The target is Doc, the death on curing toxin, from a hydrothermal vent metagenome: MKKYIVEILDNAIVEIENITDYIAEDSVTNALNWYEDITEKIRSLDSMPERCPIADENPYFDFEVHCLLVSDYRVLYRINGNKVEILHIKHPRMNR

The starting design is a 63-residue minibinder: DEEEEEREEMERAHRLAIRARRRGDRHSRFPIRLAERALREFKDNPLAEEYLEEAEEELEALQ

This is the structural model for those sequences.
Amino acid sequence: MKKYIVEILDNAIVEIENITDYIAEDSVTNALNWYEDITEKIRSLDSMPERCPIADENPYFDFEVHCLLVSDYRVLYRINGNKVEILHIKHPRMNR
Amino acid sequence: DEEEEEREEMERAHRLAIRARRRGDRHSRFPIRLAERALREFKDNPLAEEYLEEAEEELEALQ
């Protein structure tokens, strides 16, 4: 059974932190729960990361991009050798 | 059963801070500070006070 090294790239970390802070404006408890859930689900990609479908955004990339759904959030990532690289965290109607 | 829910939330925040400290990288301060913010919601609880002190020590150790 192959294990991957899951790496959250800097841009995705900033996105996670910004979303967490946004939720915390309303409820710090909800923000903590969201942060724990998103990071736990991301870490689970160390196993069988090819299980998630190709992202709709794939045409914008020069490589294969997968999408993991966590609640309403779409986690975009690539499989790069022995690494799973988290590229973006997107919400369908979020205007930033 | 409100006391049990509070305890579970305090424990979750505490585990987040410990896990982040164990990583000890440049991104560990954010989850520790998030845990502190959550624990402050229970500030009249002695367990939350204890966990807050530990989180502050963890932040200082990261410097």

The site lies on target helices, where Leu32 and Tyr35 offer a hydrophobic surface among the acidic Asp10, Glu17, Asp21 and Glu36. The binder covers it with Leu16 from helix 1 and Phe30, Pro31 and Leu34 from helix 2, while its arginines reach for the acids. Every structure here is computed, and every verdict on binding rests on a prediction, not a measurement. Each step modifies the best design so far, called the baseline.

## Step 1: A55L

What does a larger side chain in binder helix 3, A55L, do? Predicted affinity decreases. Neither residue has a steady contact with the target, although binder Leu16 loses its packing on target Glu36. Any effect seems indirect, and the contacts do not explain it.

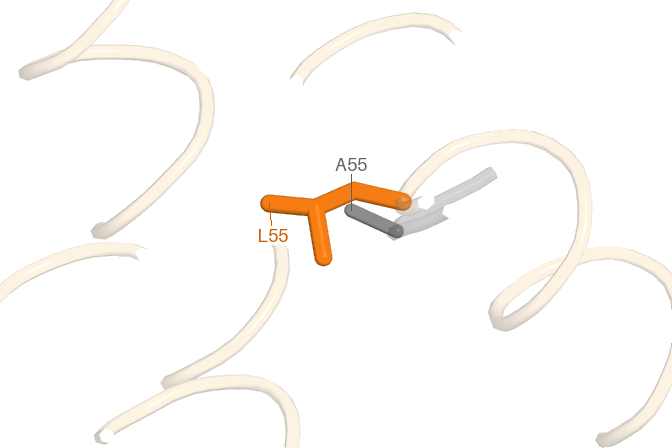
A55L, with the old side chain gray and the new orange; target residues, blue elsewhere, are too distant to appear. The close-ups each come from a single predicted structure, whose polar contacts are dashed; the text counts only contacts that most of the models share.

## Step 2: P31A

How does helix 2 take P31A? Predicted affinity falls. Alanine still rests against target Tyr35, and binder Arg23 and Arg26 even gain contacts. Alanine usually suits helices better, but near a helix's start proline may help set the backbone's shape.

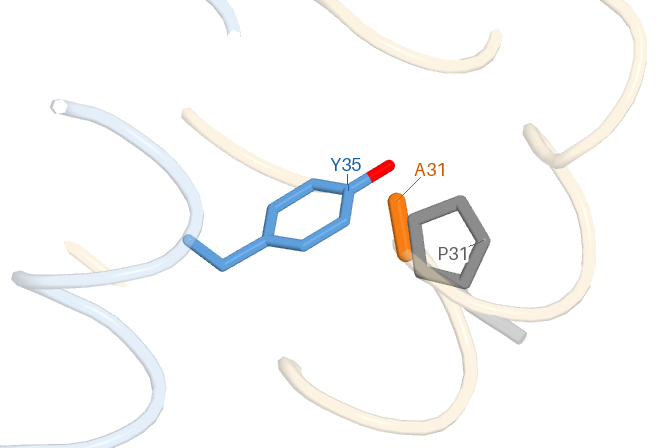
P31A beside target Tyr35.

## Step 3: F30K and R37K

What if helix 2 receives two lysines, F30K and R37K? Predicted affinity decreases sharply, and the binder cannot be placed reliably. Its Phe30 had lain against target Glu17, Thr20, Asp21 and Tyr35, while its Arg37 paired with Asp21. Lysine preserves arginine's charge but cannot imitate a flat ring, so F30K is the likelier cause, though this step cannot separate them.

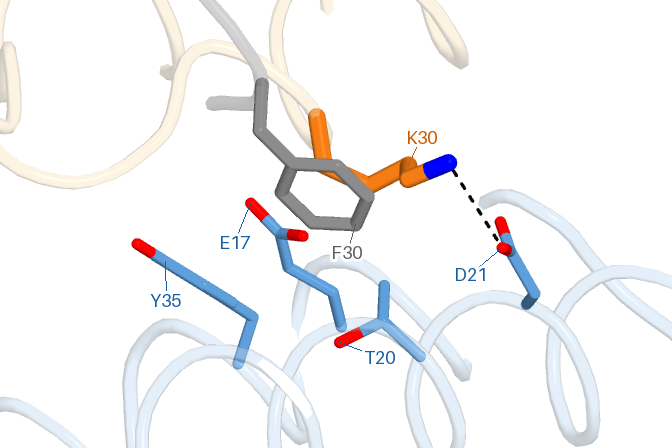
F30K with target Glu17, Thr20, Asp21 and Tyr35.

## Step 4: R26F

What comes of an aromatic ring in the binder's first loop, R26F? The change lowers predicted affinity. A salt bridge to target Asp10 gives way to packing on Ile8 and Ile13, and binder Arg23 replaces Arg19 as the partner of target Glu36. The new packing apparently does not repay the lost charge pair.

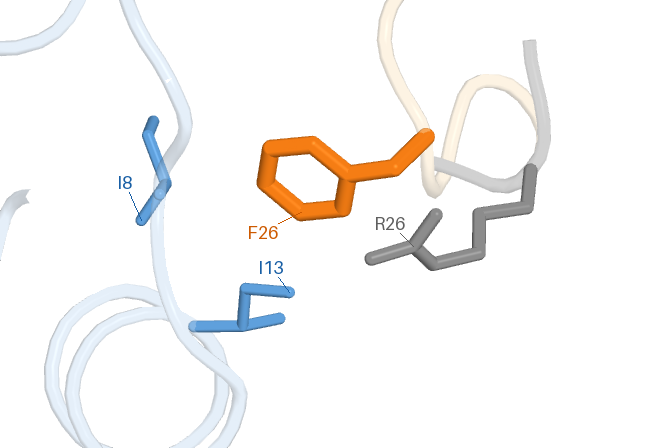
R26F near target Ile8 and Ile13, with the old binder laid onto the new pose.

## Step 5: R12V and P31I

How do two branched side chains, R12V and P31I, fare? Predicted affinity holds about level. Binder Val12 keeps target Leu32 but loses the hydrogen bond to Asn33, and binder Ile31 still meets target Tyr35. Elsewhere, new salt bridges to target Glu17 and Glu36 may offset contacts lost at Asp10 and Tyr35. Neither change is kept.

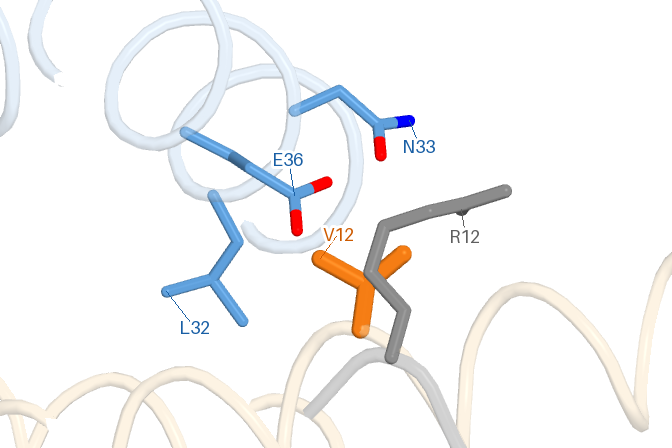
R12V with target Leu32, Asn33 and Glu36.

## Step 6: H27E

Suppose H27E puts an acid at the start of helix 2: what follows? There is a large decrease in predicted affinity. Glutamate touches target Ile13 as histidine did, but binder Arg26 loses its salt bridge to target Asp10. A negative charge is probably unwelcome so near the target's Asp10 and Glu17.

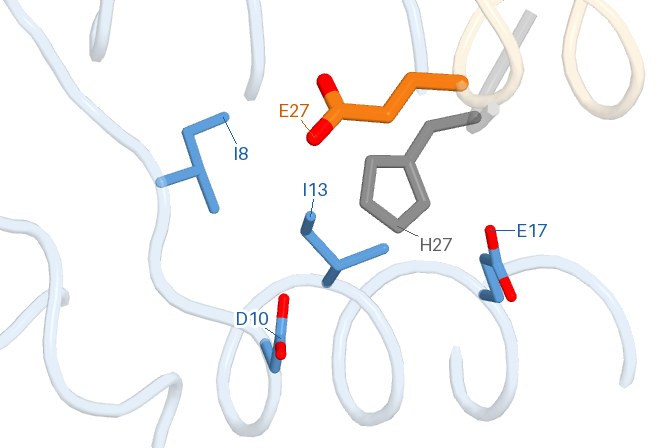
H27E among target Ile8, Asp10, Ile13 and Glu17.

## Step 7: L16A and F30H

What happens when L16A accompanies F30H? Predicted affinity drops steeply, with no dependable model of the complex. Alanine offers less surface where binder Leu16 met target Leu32, Tyr35 and Glu36, and histidine is smaller and more polar than binder Phe30. Either change, or both, could undermine the central packing.

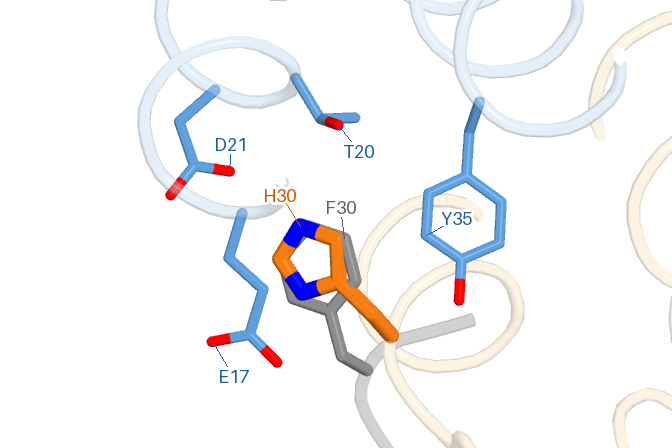
F30H with target Glu17, Thr20, Asp21 and Tyr35.

## Step 8: R12Q

Does removing a charge from helix 1 through R12Q matter? Predicted affinity is essentially unchanged, so the baseline stays. Glutamine gives up packing on target Leu32 and Asn33 but hydrogen-bonds to Asn33 and Glu36. A neutral polar side chain seems an adequate substitute here.

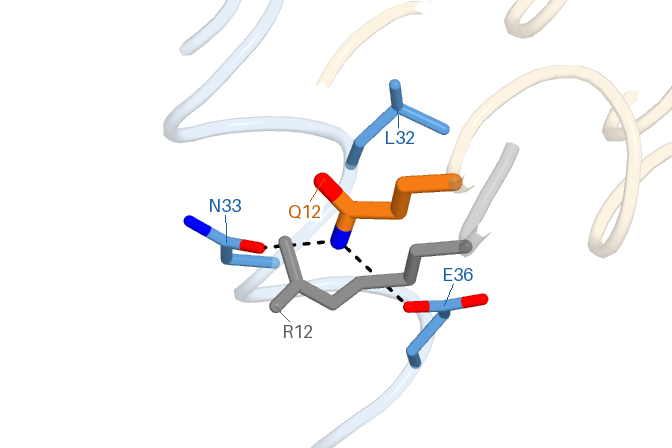
R12Q beside target Leu32, Asn33 and Glu36.

## Step 9: L16V and F30R

Where does pairing L16V with F30R lead? Predicted affinity decreases greatly, and no trustworthy pose emerges. Valine shortens the side chain facing target Leu32, while arginine brings charge where a ring met target Thr20 and Tyr35. Acids lie nearby, but that is evidently not enough to sustain this combination.

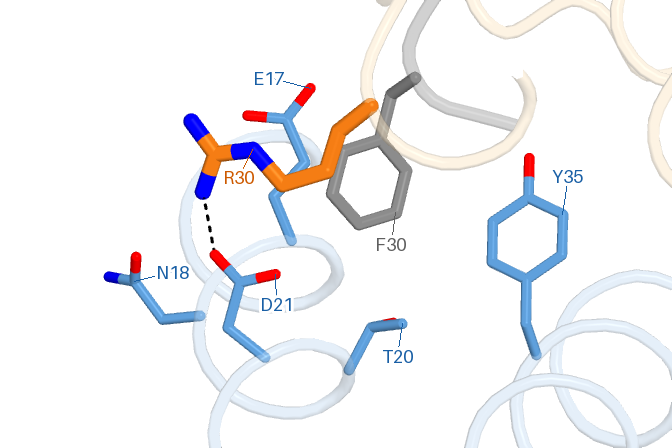
F30R with target Glu17, Asn18, Thr20, Asp21 and Tyr35.

## Step 10: R12L and L16F

What about a more hydrophobic helix 1, with R12L and L16F? Predicted affinity hardly moves, and neither is retained. Binder Leu12 only grazes target Thr29 and Asn33, without arginine's hydrogen bond, while binder Phe16 takes over the packing on target Leu32, Tyr35 and Glu36. There appears to be room for a ring, with no net gain for the pair.

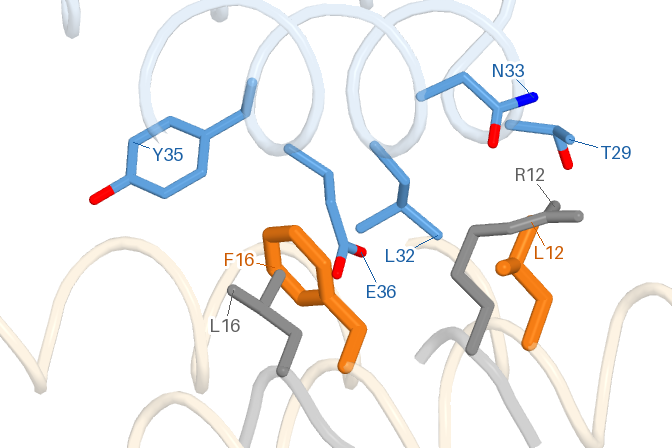
R12L and L16F facing target Thr29, Leu32, Asn33, Tyr35 and Glu36.

## Step 11: H27L

How does a nonpolar replacement, H27L, compare with histidine? Predicted affinity falls a long way, and the binder's placement becomes uncertain. Leucine might seem a natural partner for target Ile13, which histidine touched. The result suggests that histidine's shape or polarity supplies something that hydrophobic bulk cannot.

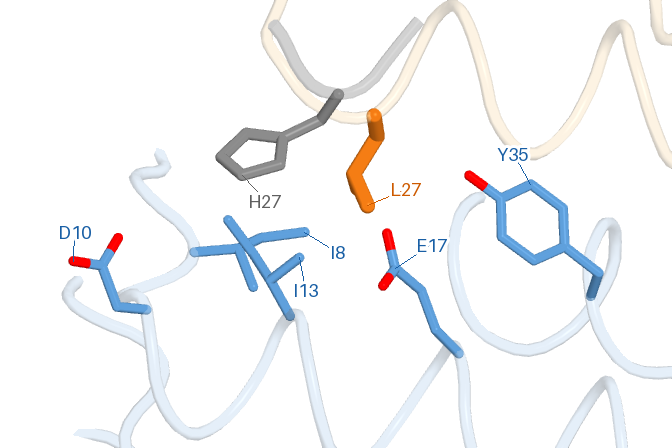
H27L with target Ile8, Asp10, Ile13, Glu17 and Tyr35.

## Step 12: L16V

What does L16V do alone? Predicted affinity increases, and this design becomes the baseline. Valine retains the packing on target Leu32, Tyr35 and Glu36. Binder Arg12 and Arg15 gain salt bridges to target Glu36, and binder Glu9 hydrogen-bonds to target Asn33, although binder Arg37 loses its bridge to target Asp21.

The shorter side chain may let helix 1 settle more favorably. This also points to F30R as the trouble in step 9.

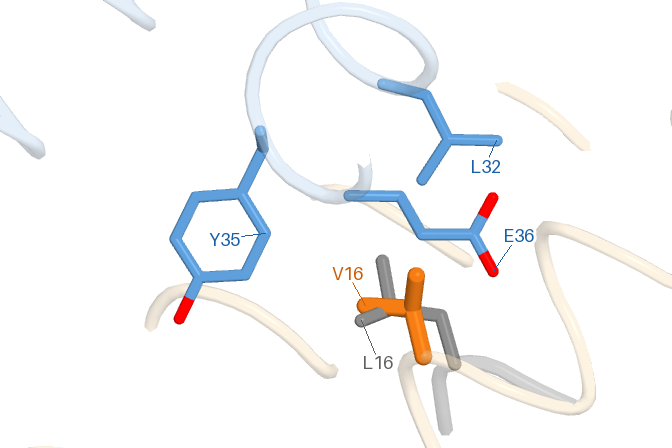
L16V against target Leu32, Tyr35 and Glu36.

## Step 13: E41Q and F42Y

What do E41Q and F42Y bring, where helix 2 runs into a loop? Together they raise predicted affinity, and both join Val16 in the baseline. Binder Glu41 only brushed target Val28 and Thr29, whereas Gln41 hydrogen-bonds to Thr29. Binder Tyr42 just reaches that threonine, where Phe42 had no steady contact, and binder Glu9 loses its bond to target Asn33.

The new hydrogen bond and the reduced negative charge plausibly suit an acidic target, but neither change is tested alone.

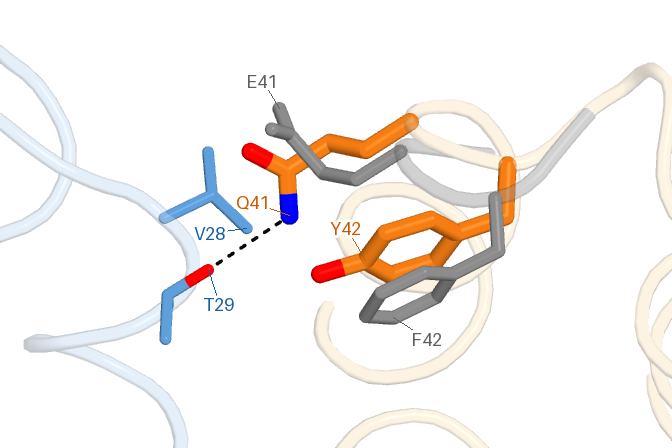
E41Q and F42Y near target Val28 and Thr29.

## Step 14: H27D

How does this baseline respond to a short acid, H27D? Its predicted affinity decreases. Binder His27 now hydrogen-bonds to target Asp10 as well as touching Ile13, and aspartate maintains neither contact. A carboxylate cannot donate that bond and would tend to repel Asp10.

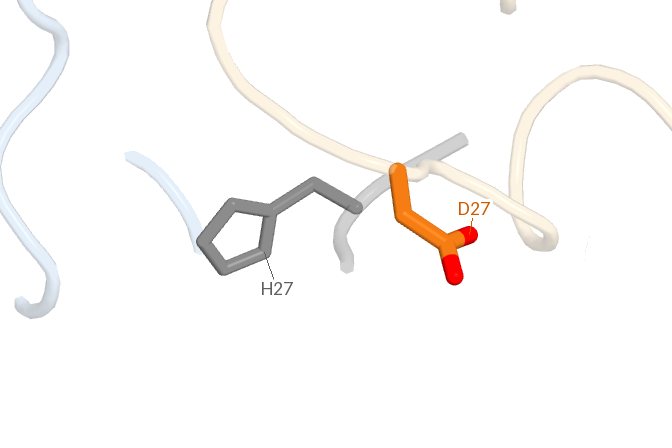
H27D, with the old binder laid onto the new pose and no target residue close enough to draw.

## Step 15: A61E

Does A61E, near the end of helix 3, make a difference? Predicted affinity stays about the same, and the change is not carried forward. Neither side chain steadily contacts the target, so the added charge is probably too remote to matter.

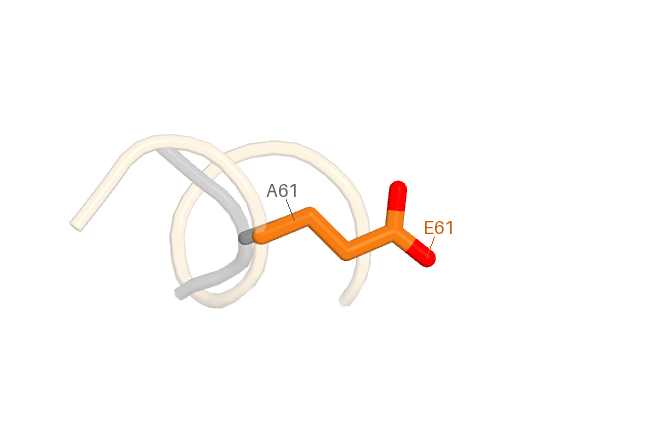
A61E, with no target residue near enough to show.

## Step 16: H27D and R37A

What if H27D comes with R37A? Predicted affinity goes down. Binder Asp27 touches target Ile13 but sits near the like charges of Asp10 and Glu17, and binder Arg26 loses its salt bridge. Binder Arg37, which in this baseline again pairs with target Asp21 and also rests on Val28, becomes an alanine that scarcely reaches Val28. Both changes plausibly worsen the charge match.

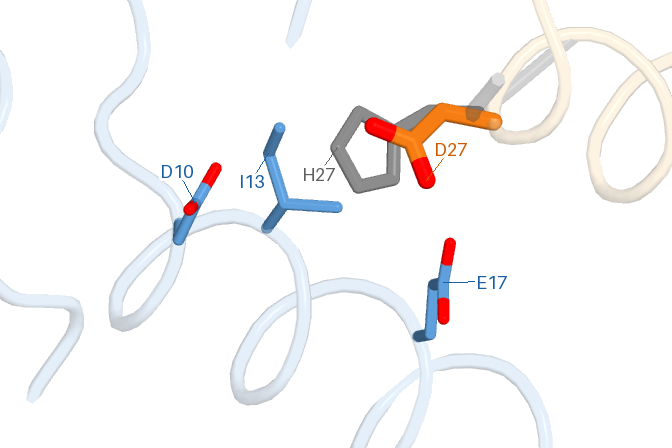
H27D among target Asp10, Ile13 and Glu17.

## Step 17: F30R and Y42F

What results from F30R with the reversal Y42F? Predicted affinity decreases sharply. Binder Arg30 forms salt bridges with target Glu17 and Asp21 but gives up the ring's packing on Thr20 and Tyr35. Binder Leu34 also leaves target Tyr35, and binder Phe42 lacks tyrosine's faint touch on target Thr29. The lost central packing is the likelier cause, despite the new charge pairs.

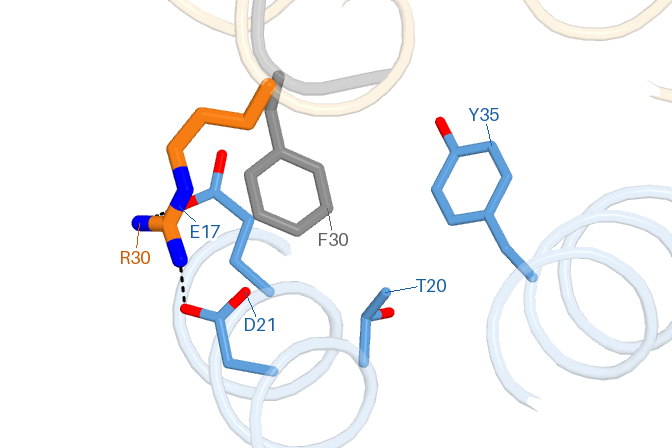
F30R beside target Glu17, Thr20, Asp21 and Tyr35.

## Step 18: R15K and H27F

What if R15K keeps a charge and H27F keeps a ring? Predicted affinity declines. Binder Lys15 fails to hold arginine's salt bridge to target Glu36. Binder Phe27 lies against target Asp10 and Ile13 but cannot form histidine's hydrogen bond, and binder Arg19 loses its bridge to target Glu40. Either change could be responsible.

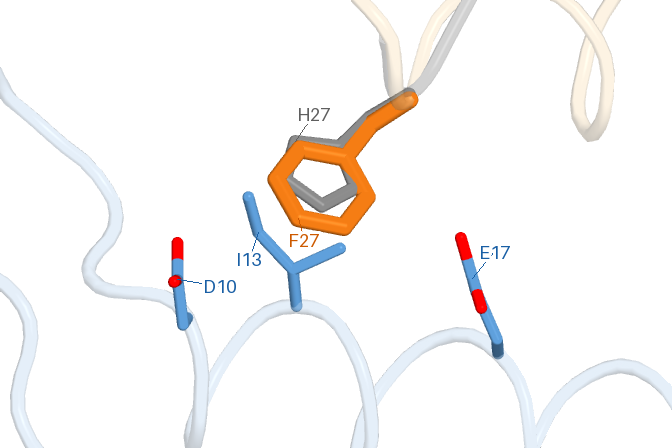
H27F with target Asp10, Ile13 and Glu17.

## What the target wants

The best design overall carries L16V, E41Q and F42Y: DEEEEEREEMERAHRVAIRARRRGDRHSRFPIRLAERALRQYKDNPLAEEYLEEAEEELEALQ

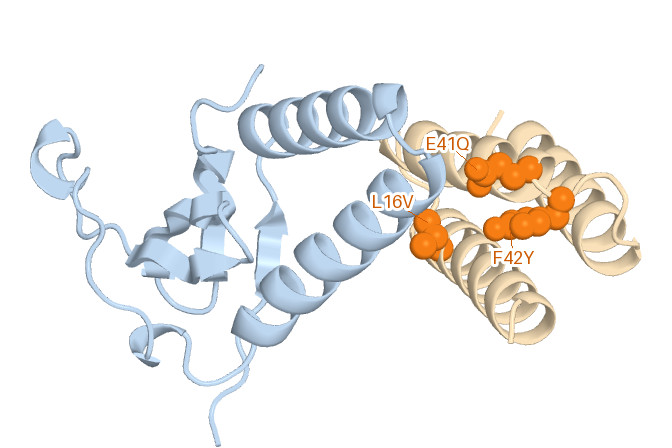
The final complex, with the target pale blue, the binder pale orange and side chains that differ from the start as orange spheres.

The predictions favor a hydrophobic center, with binder Val16, Phe30, Pro31 and Leu34 covering the surface around target Leu32 and Tyr35. Valine outperforms leucine at position 16, and proline outperforms alanine at 31. Every design with a polar or charged replacement for Phe30 fares far worse, although each carries a second change. The case for Leu34 rests on its contacts alone.

Around that center, the models favor positive charges and hydrogen-bond donors: binder Arg15 and Arg19 toward target Glu36, binder Arg26 and His27 toward target Asp10, and binder Arg37 toward target Asp21. Binder position 12 is more tolerant, and Gln41 and Tyr42 are favored as a pair beside target Thr29. The predictions argue against placing acids next to the target's acids, replacing His27 with a nonpolar residue, or trading the central aromatic packing for salt bridges.